The target is urease subunit gamma from Nitrososphaerota.

Target sequence: MIYIKITVKGEPDTSPFTKIHQYSTKTDEEIFINSAIMIKDRLNRNLKININEAITIYSEFIVSELRKGRPIEQIQKNAACILRPEQVMIGVPETLRTISFEVTLDDESMNLIVLNTPIQISDYILKST

Starting nanobody sequence: QGQLVESGGGLVQPGGSLRLSCADAGDIDSTLIMAWYRQAPGKERELVARIGRFNFTSYADFVKGRFTISRDNAKSTLYLQMNSLKPEDTAMYYCARLDLDSDGDDYWGQGTRVTVSA

Modelled complex:
Amino acid sequence: MIYIKITVKGEPDTSPFTKIHQYSTKTDEEIFINSAIMIKDRLNRNLKININEAITIYSEFIVSELRKGRPIEQIQKNAACILRPEQVMIGVPETLRTISFEVTLDDESMNLIVLNTPIQISDYILKST
Amino acid sequence: QGQLVESGGGLVQPGGSLRLSCADAGDIDSTLIMAWYRQAPGKERELVARIGRFNFTSYADFVKGRFTISRDNAKSTLYLQMNSLKPEDTAMYYCARLDLDSDGDDYWGQGTRVTVSA
């Protein structure tokens, strides 16, 4: 069972919007995973994705990393490295200023993942040494 | 925990081509970013090219379409195809990567030397 509540917050004078996804059965979870696979294939073919597709990519990444037991702080840091502005439609980076993911897997406690401006203009620079 | 091992460097005439290889002991699911850097004598190390998780690539301005970064996931190998080489491309070339579980630490190879001279 996967339960995800997604809250997107933009500029202070705009209303946030919320999406709820619930995948109760193994078949539901397979549909979620297959949707993410289709979007990854579009990215690998250099096609731009829209805001809902970007949210799906982040959601699948977060679920995968939580199931591996990765700490939330590391998931948040790594999620900021998976999509670049050139991979999304115009306006998507600016719309996704803050994304909150409230993720409940099976009977476990809710996990809160918060991404701040995850699609960044500046490139990630590898540390020297 | 593998080590990055660069190869394919050498001496080449201006206008020539080389293909650099980097053996990567990791896989695509464990890697965030892979890159090629270079360092000429007396200069700072500079980014040449990088590739992200979904094959997004970017290049330094001085590349101007002459180099192509690519990855072969089946062989766990990163490549840099270098065409139309110029004397100013003479440098040590380093492969680098950042992994998902590194807490921001990256891995570097020992480098391969490229010399472009008449």

All structures and binding effects described here are computed predictions, and none has been measured.

The first variant is L32I/L98V. In the starting binder, Leu32 in CDR1 rests against target Asn78 and Cys81, and Leu98 in CDR3 against target Tyr124 and Leu126. If both mutations are made, the binder is predicted to bind worse. No reliable pose emerges, so the new contacts are unknown. Side chains that branch next to the backbone may fit poorly here, but neither mutation can be blamed alone.

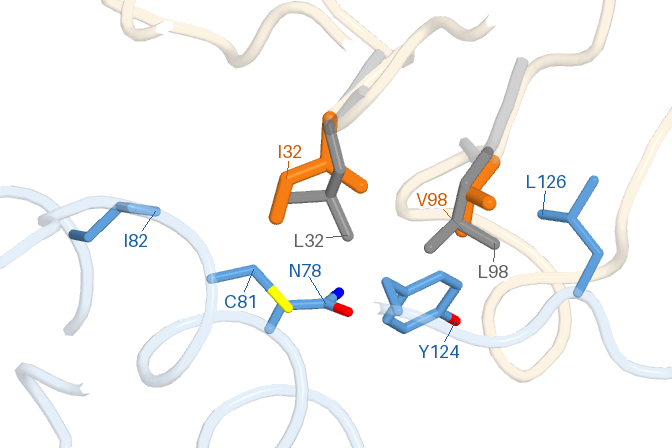
L32I/L98V near target Asn78, Cys81, Tyr124 and Leu126, with old side chains in gray, new ones in orange and target residues in blue. Dashes in these pictures mark polar contacts in a single prediction; some don't hold up in repeat predictions, and the text doesn't count them.

D101S changes a CDR3 aspartate that only grazes target Arg70 and Gln74. As far as predicted binding goes, it is detrimental. The variant cannot be placed on the target with confidence. Losing a negative charge near Arg70 could matter, though such a faint contact explains little.

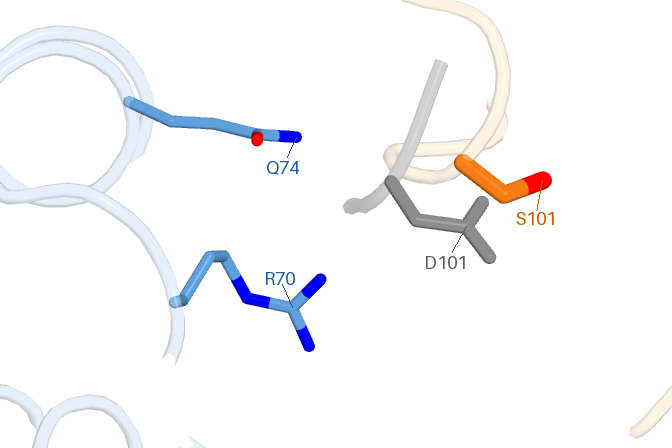
D101S laid onto the earlier design's pose, beside target Arg70 and Gln74.

L98R puts a long, positively charged side chain in place of the CDR3 leucine that touches target Tyr124 and Leu126. It is expected to improve binding greatly, and the variant becomes the current lead. Arg98 keeps the contact with Leu126, which binder Trp108 now also reaches, while binder Phe56 leaves target Glu86. Arginine may suit a partly exposed site, since its stem can pack while its tip stays in water, but the contacts do not account for so large a gain.

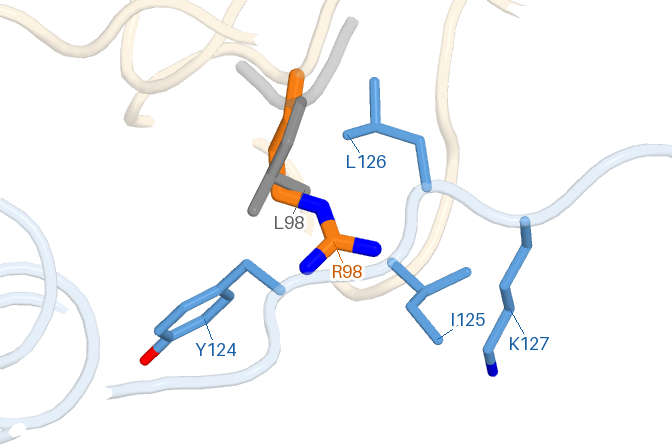
L98R with target Tyr124, Ile125, Leu126 and Lys127.

L100I alters a CDR3 leucine that lies against target Phe61 and Asn78 and hydrogen-bonds to Asn78 through its backbone. In the model, this variant seems to bind less strongly than the current lead. Ile100 touches target Phe61 and Glu65 and makes backbone hydrogen bonds to Gln74 and Asn78, but no longer packs against Asn78. Both side chains are hydrophobic and equal in size, so shape is the likely difference.

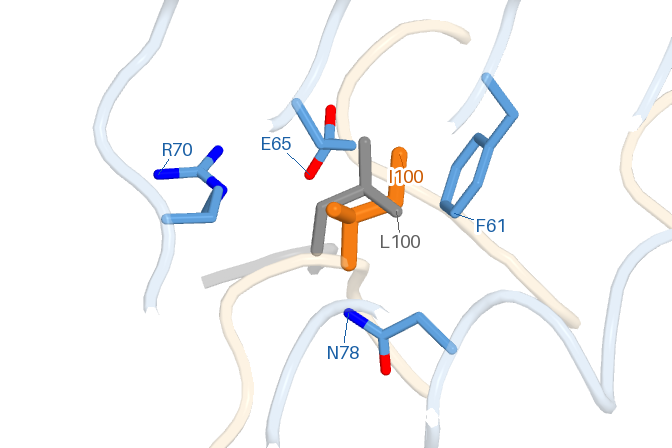
L100I with target Phe61, Glu65, Arg70 and Asn78.

R50E/D106L reverses a charge in CDR2 and removes one in CDR3. Binder Arg50 hydrogen-bonds to the backbone of target Tyr124, while binder Asp106 touches target Leu126 and bonds to the backbone of Lys127. With these mutations the binder is predicted to bind better, and both pass into the current lead. Glu50 forms a salt bridge with target Arg84 and a hydrogen bond with Ser122, whereas Leu106 finds no lasting partner. In the binder framework, Leu47 meets target Tyr124, and Tyr37 and Trp108 lose hydrogen bonds to the target backbone. An acid plausibly suits Arg84 better than another arginine does, although this pair does not separate the two mutations.

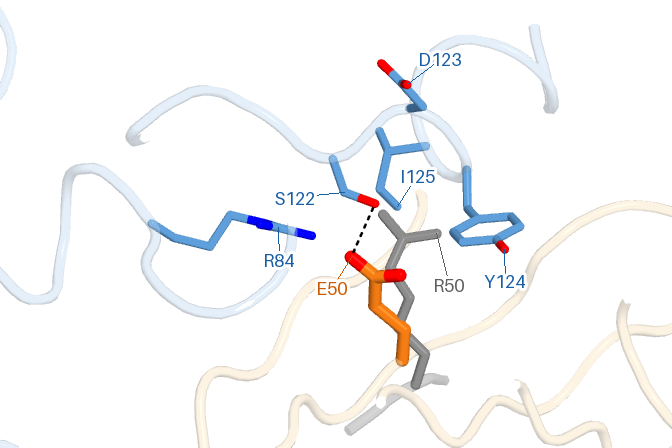
R50E with target Arg84, Ser122, Asp123 and Tyr124.

E50R/L100T replaces the glutamate bonded to target Arg84 and Ser122, together with the leucine that now sits against target Phe61, Glu65 and Asn78. For computed binding, the combination is detrimental. Arg50 forms a salt bridge with target Asp123 and bonds to the backbone of Tyr124. Thr100 gains hydrogen bonds to target Arg70 but stops packing against Asn78. The new polar contacts apparently do not repay what is lost, though each mutation's share is unclear.

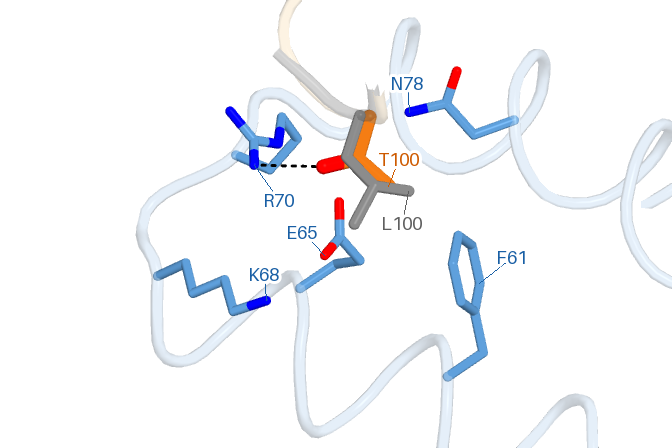
L100T with target Phe61, Glu65, Arg70 and Asn78.

I33V/F54A shortens two hydrophobic side chains. Ile33 in CDR1 touches target Cys81. Phe54 in CDR2 nestles among target Lys40, Leu43, Ile57 and Ile82, with a backbone hydrogen bond to Gln87. The pair is expected to weaken binding severely, and it yields no dependable pose. Alanine would leave a largely hydrophobic pocket unfilled, which is a plausible cause, but I33V may contribute too.

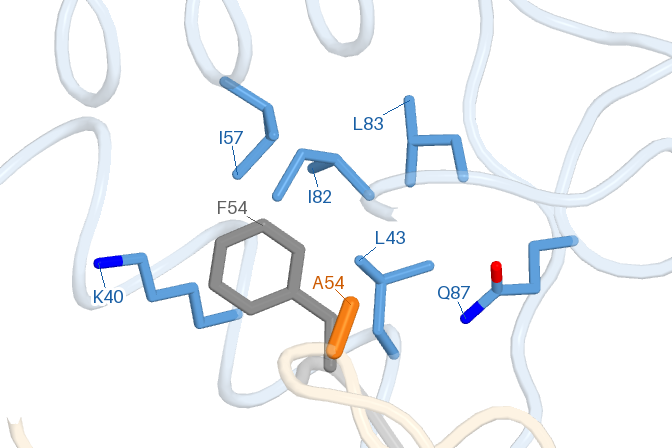
F54A with target Lys40, Leu43, Ile57, Ile82 and Gln87.

S58N enlarges a CDR2 serine that contacts target Ile125. The modelled variant seems to bind about as strongly as the current lead, and it is not carried forward. Asn58 only brushes target Arg84 and Ile125. Binder Glu50 gains hydrogen bonds to the backbone of target Ile125 and Leu126, while binder Ile33 and Asn55 lose contacts with target Cys81 and Asn44, respectively. These changes may roughly cancel.

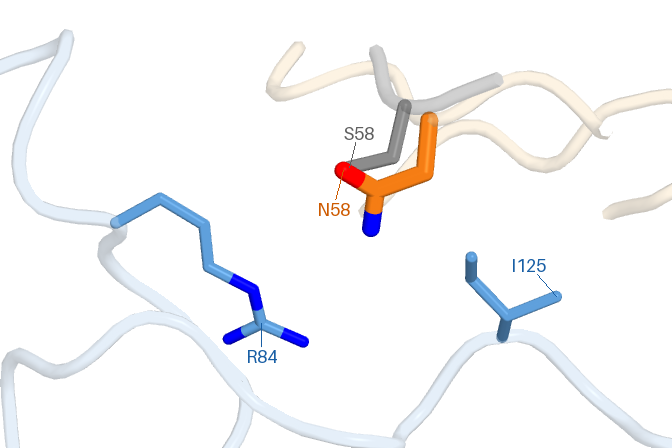
S58N with target Arg84 and Ile125.

R53N/L106R removes an arginine from CDR2 and adds one to CDR3. Binder Arg53 lies near the similarly charged target Lys68, and binder Leu106 has no stable contact. If both changes are made, the binder is predicted to bind far worse. Asn53 hardly reaches target Ile82 and Gln87, and Arg106 bonds to the backbone of target Ile125 and Ser128. Binder Phe54 loses its hold on Ile82 and Gln87, and binder Leu47 leaves target Tyr124. Unsettling Phe54 may be the main cost, whichever mutation causes it.

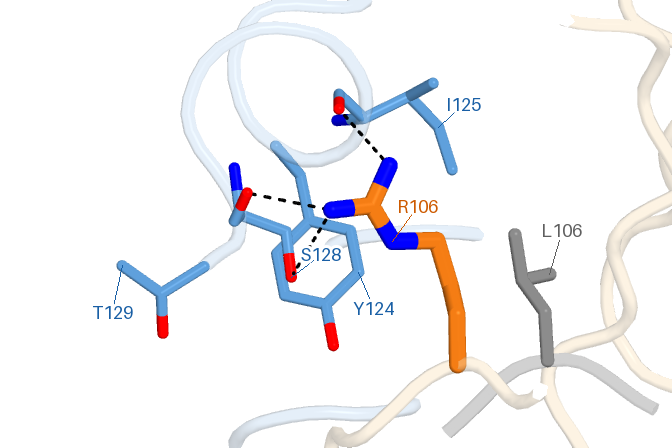
L106R with target Tyr124, Ile125, Ser128 and Thr129.

R98V replaces the CDR3 arginine, which in the current lead hydrogen-bonds to target Asn78. In terms of predicted binding, it is detrimental. Val98 makes no persistent contact with the target, and binder Ile33 loses target Cys81. Since leucine also does worse than arginine here, the position probably benefits from length and a polar tip.

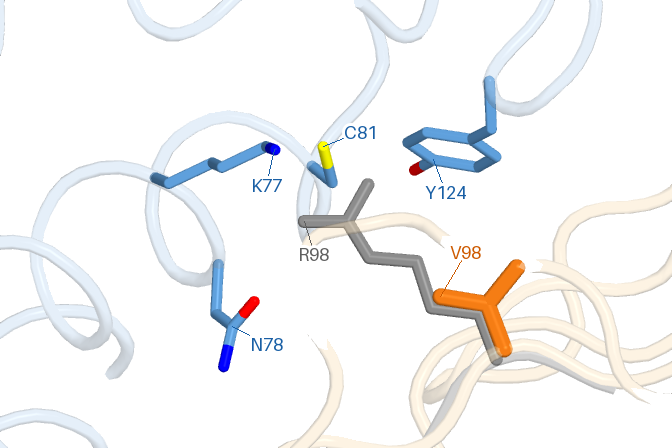
R98V with target Lys77, Asn78, Cys81 and Tyr124.

E50R, now on its own, swaps out the CDR2 glutamate that pairs with target Arg84 and bonds to Ser122. It is expected to weaken binding greatly. Arg50 scarcely meets target Asp123, and binder Leu47, Phe54 and Asn55 each lose a contact. This isolates the value of glutamate over arginine, probably because it complements the charge of Arg84. The drop is larger than with E50R/L100T, so that earlier result cannot be held against threonine.

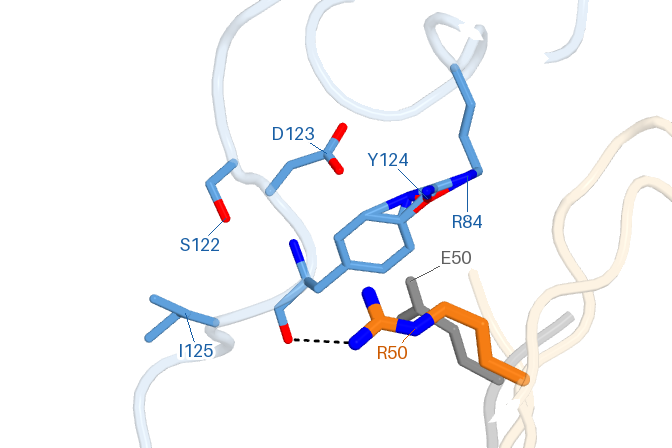
E50R with target Arg84, Ser122, Asp123 and Tyr124.

F54Y adds a hydroxyl to the CDR2 ring that sits among target Lys40, Leu43, Ile57 and Ile82. By prediction, the variant seems to bind more strongly than the current lead, and it takes over that role. Tyr54 keeps the same neighbors and the backbone hydrogen bond to target Gln87, while binder Ile33 trades target Cys81 for Ile125. The retained ring presumably still fills the pocket. No partner appears for the hydroxyl, so the contacts leave the gain unexplained.

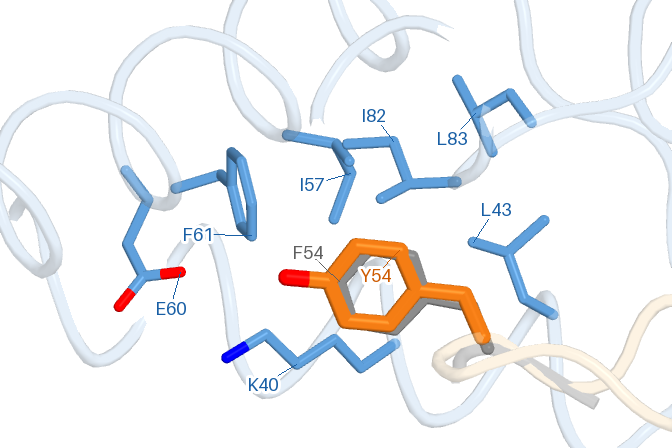
F54Y with target Lys40, Leu43, Ile57, Glu60 and Ile82.

L100I is next made in the Tyr54 background, where binder Leu100 contacts target Phe61, Glu65 and Asn78 and makes backbone hydrogen bonds to Gln74 and Asn78. With this mutation, the binder is predicted to bind much worse. Ile100 retains only the backbone bond to Asn78, and binder Ile33 slips off target Ile125. As before, isoleucine's shape appears to fit this helical surface less well than leucine's.

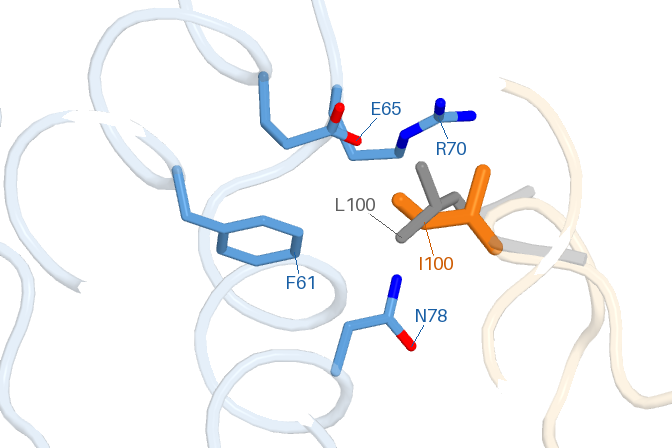
L100I beside target Phe61, Glu65, Arg70 and Asn78.

F56L/L106W takes an aromatic ring out of CDR2 and puts one into CDR3. Binder Phe56 lies against target Ile82, Arg84 and Gln87, while binder Leu106 just skims target Ile125. As far as modelled binding goes, the pair is strongly detrimental. The binder shifts on the target, with Leu56 touching Arg84, Glu86 and Gln87 but not Ile82, and Trp106 meeting Tyr124. Binder Tyr54 loses its backbone bond to Gln87. Either the lost ring or the added bulk could drive the shift.

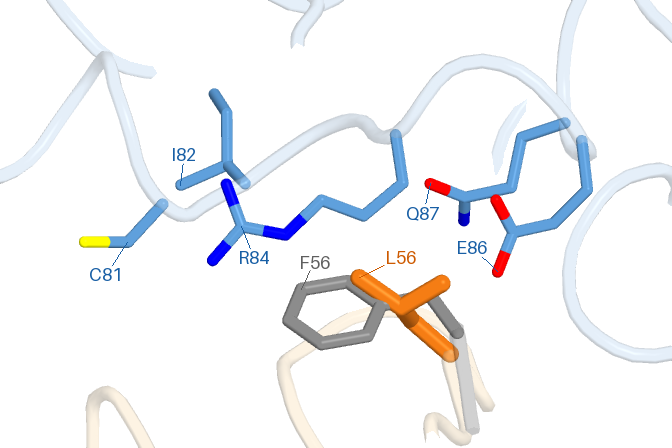
F56L with target Ile82, Arg84, Glu86 and Gln87.

L100S puts a small polar residue in place of the CDR3 leucine that covers target Phe61, Glu65 and Asn78. It is expected to weaken binding. Ser100 hydrogen-bonds to target Arg70 and keeps the backbone bond to Asn78, but the packing is gone, and binder Leu32 moves from target Cys81 to Phe61. A surface hydrogen bond, which competes with water, probably cannot replace the leucine's nonpolar contact.

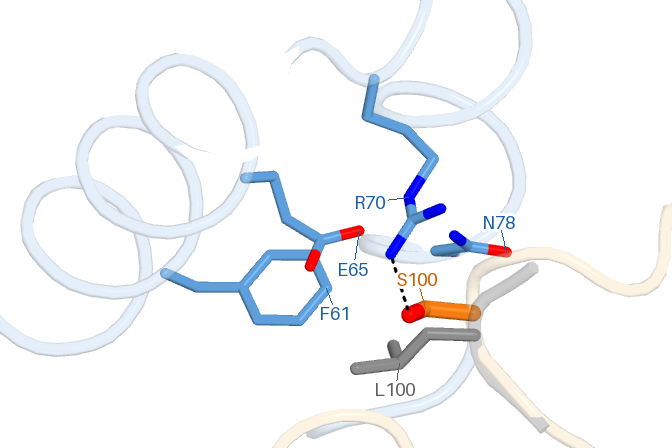
L100S with target Phe61, Glu65, Arg70 and Asn78.

The best design overall is R50E/F54Y/L98R/D106L. It is predicted to bind far better than the starting nanobody, and its interface is modelled with confidence.

Final sequence: QGQLVESGGGLVQPGGSLRLSCADAGDIDSTLIMAWYRQAPGKERELVAEIGRYNFTSYADFVKGRFTISRDNAKSTLYLQMNSLKPEDTAMYYCARRDLDSDGDLYWGQGTRVTVSA

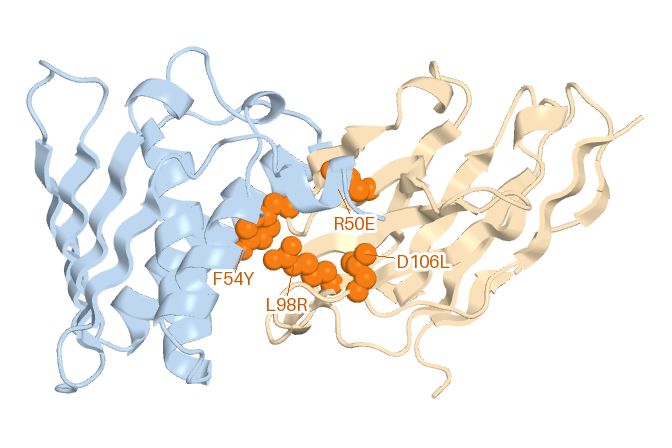
The whole final complex, with the target in pale blue, the binder in pale orange and the side chains that differ from the start as orange spheres.

The predictions favor a binder that grips this target mainly through CDR2 and CDR3. Binder position 54 does best with an aromatic ring, tyrosine over phenylalanine, in the pocket formed by target Lys40, Leu43, Ile57 and Ile82. Position 100 prefers leucine against target Phe61, Glu65 and Asn78, with its backbone bonded to Gln74 and Asn78. Position 50 prefers glutamate to arginine near target Arg84, although in the final model it rests on target Ile125 without the salt bridge. Position 98 prefers arginine to leucine or valine, even though its partners vary and it ends up near target Lys77. Binder Phe56 adds packing against target Ile82, Arg84 and Gln87, and the untested binder Asp103 forms a salt bridge with Lys77. Position 58 accepts either serine or asparagine.

The predictions argue against isoleucine or serine at binder position 100, arginine at 50 and serine at 101. Shrinking the rings at 54 and 56, replacing Arg53, and putting arginine or tryptophan at 106 also look risky, but that evidence comes only from paired mutations. New hydrogen bonds alone are a poor guide here, since several variants gain them while losing packing and are predicted to bind worse.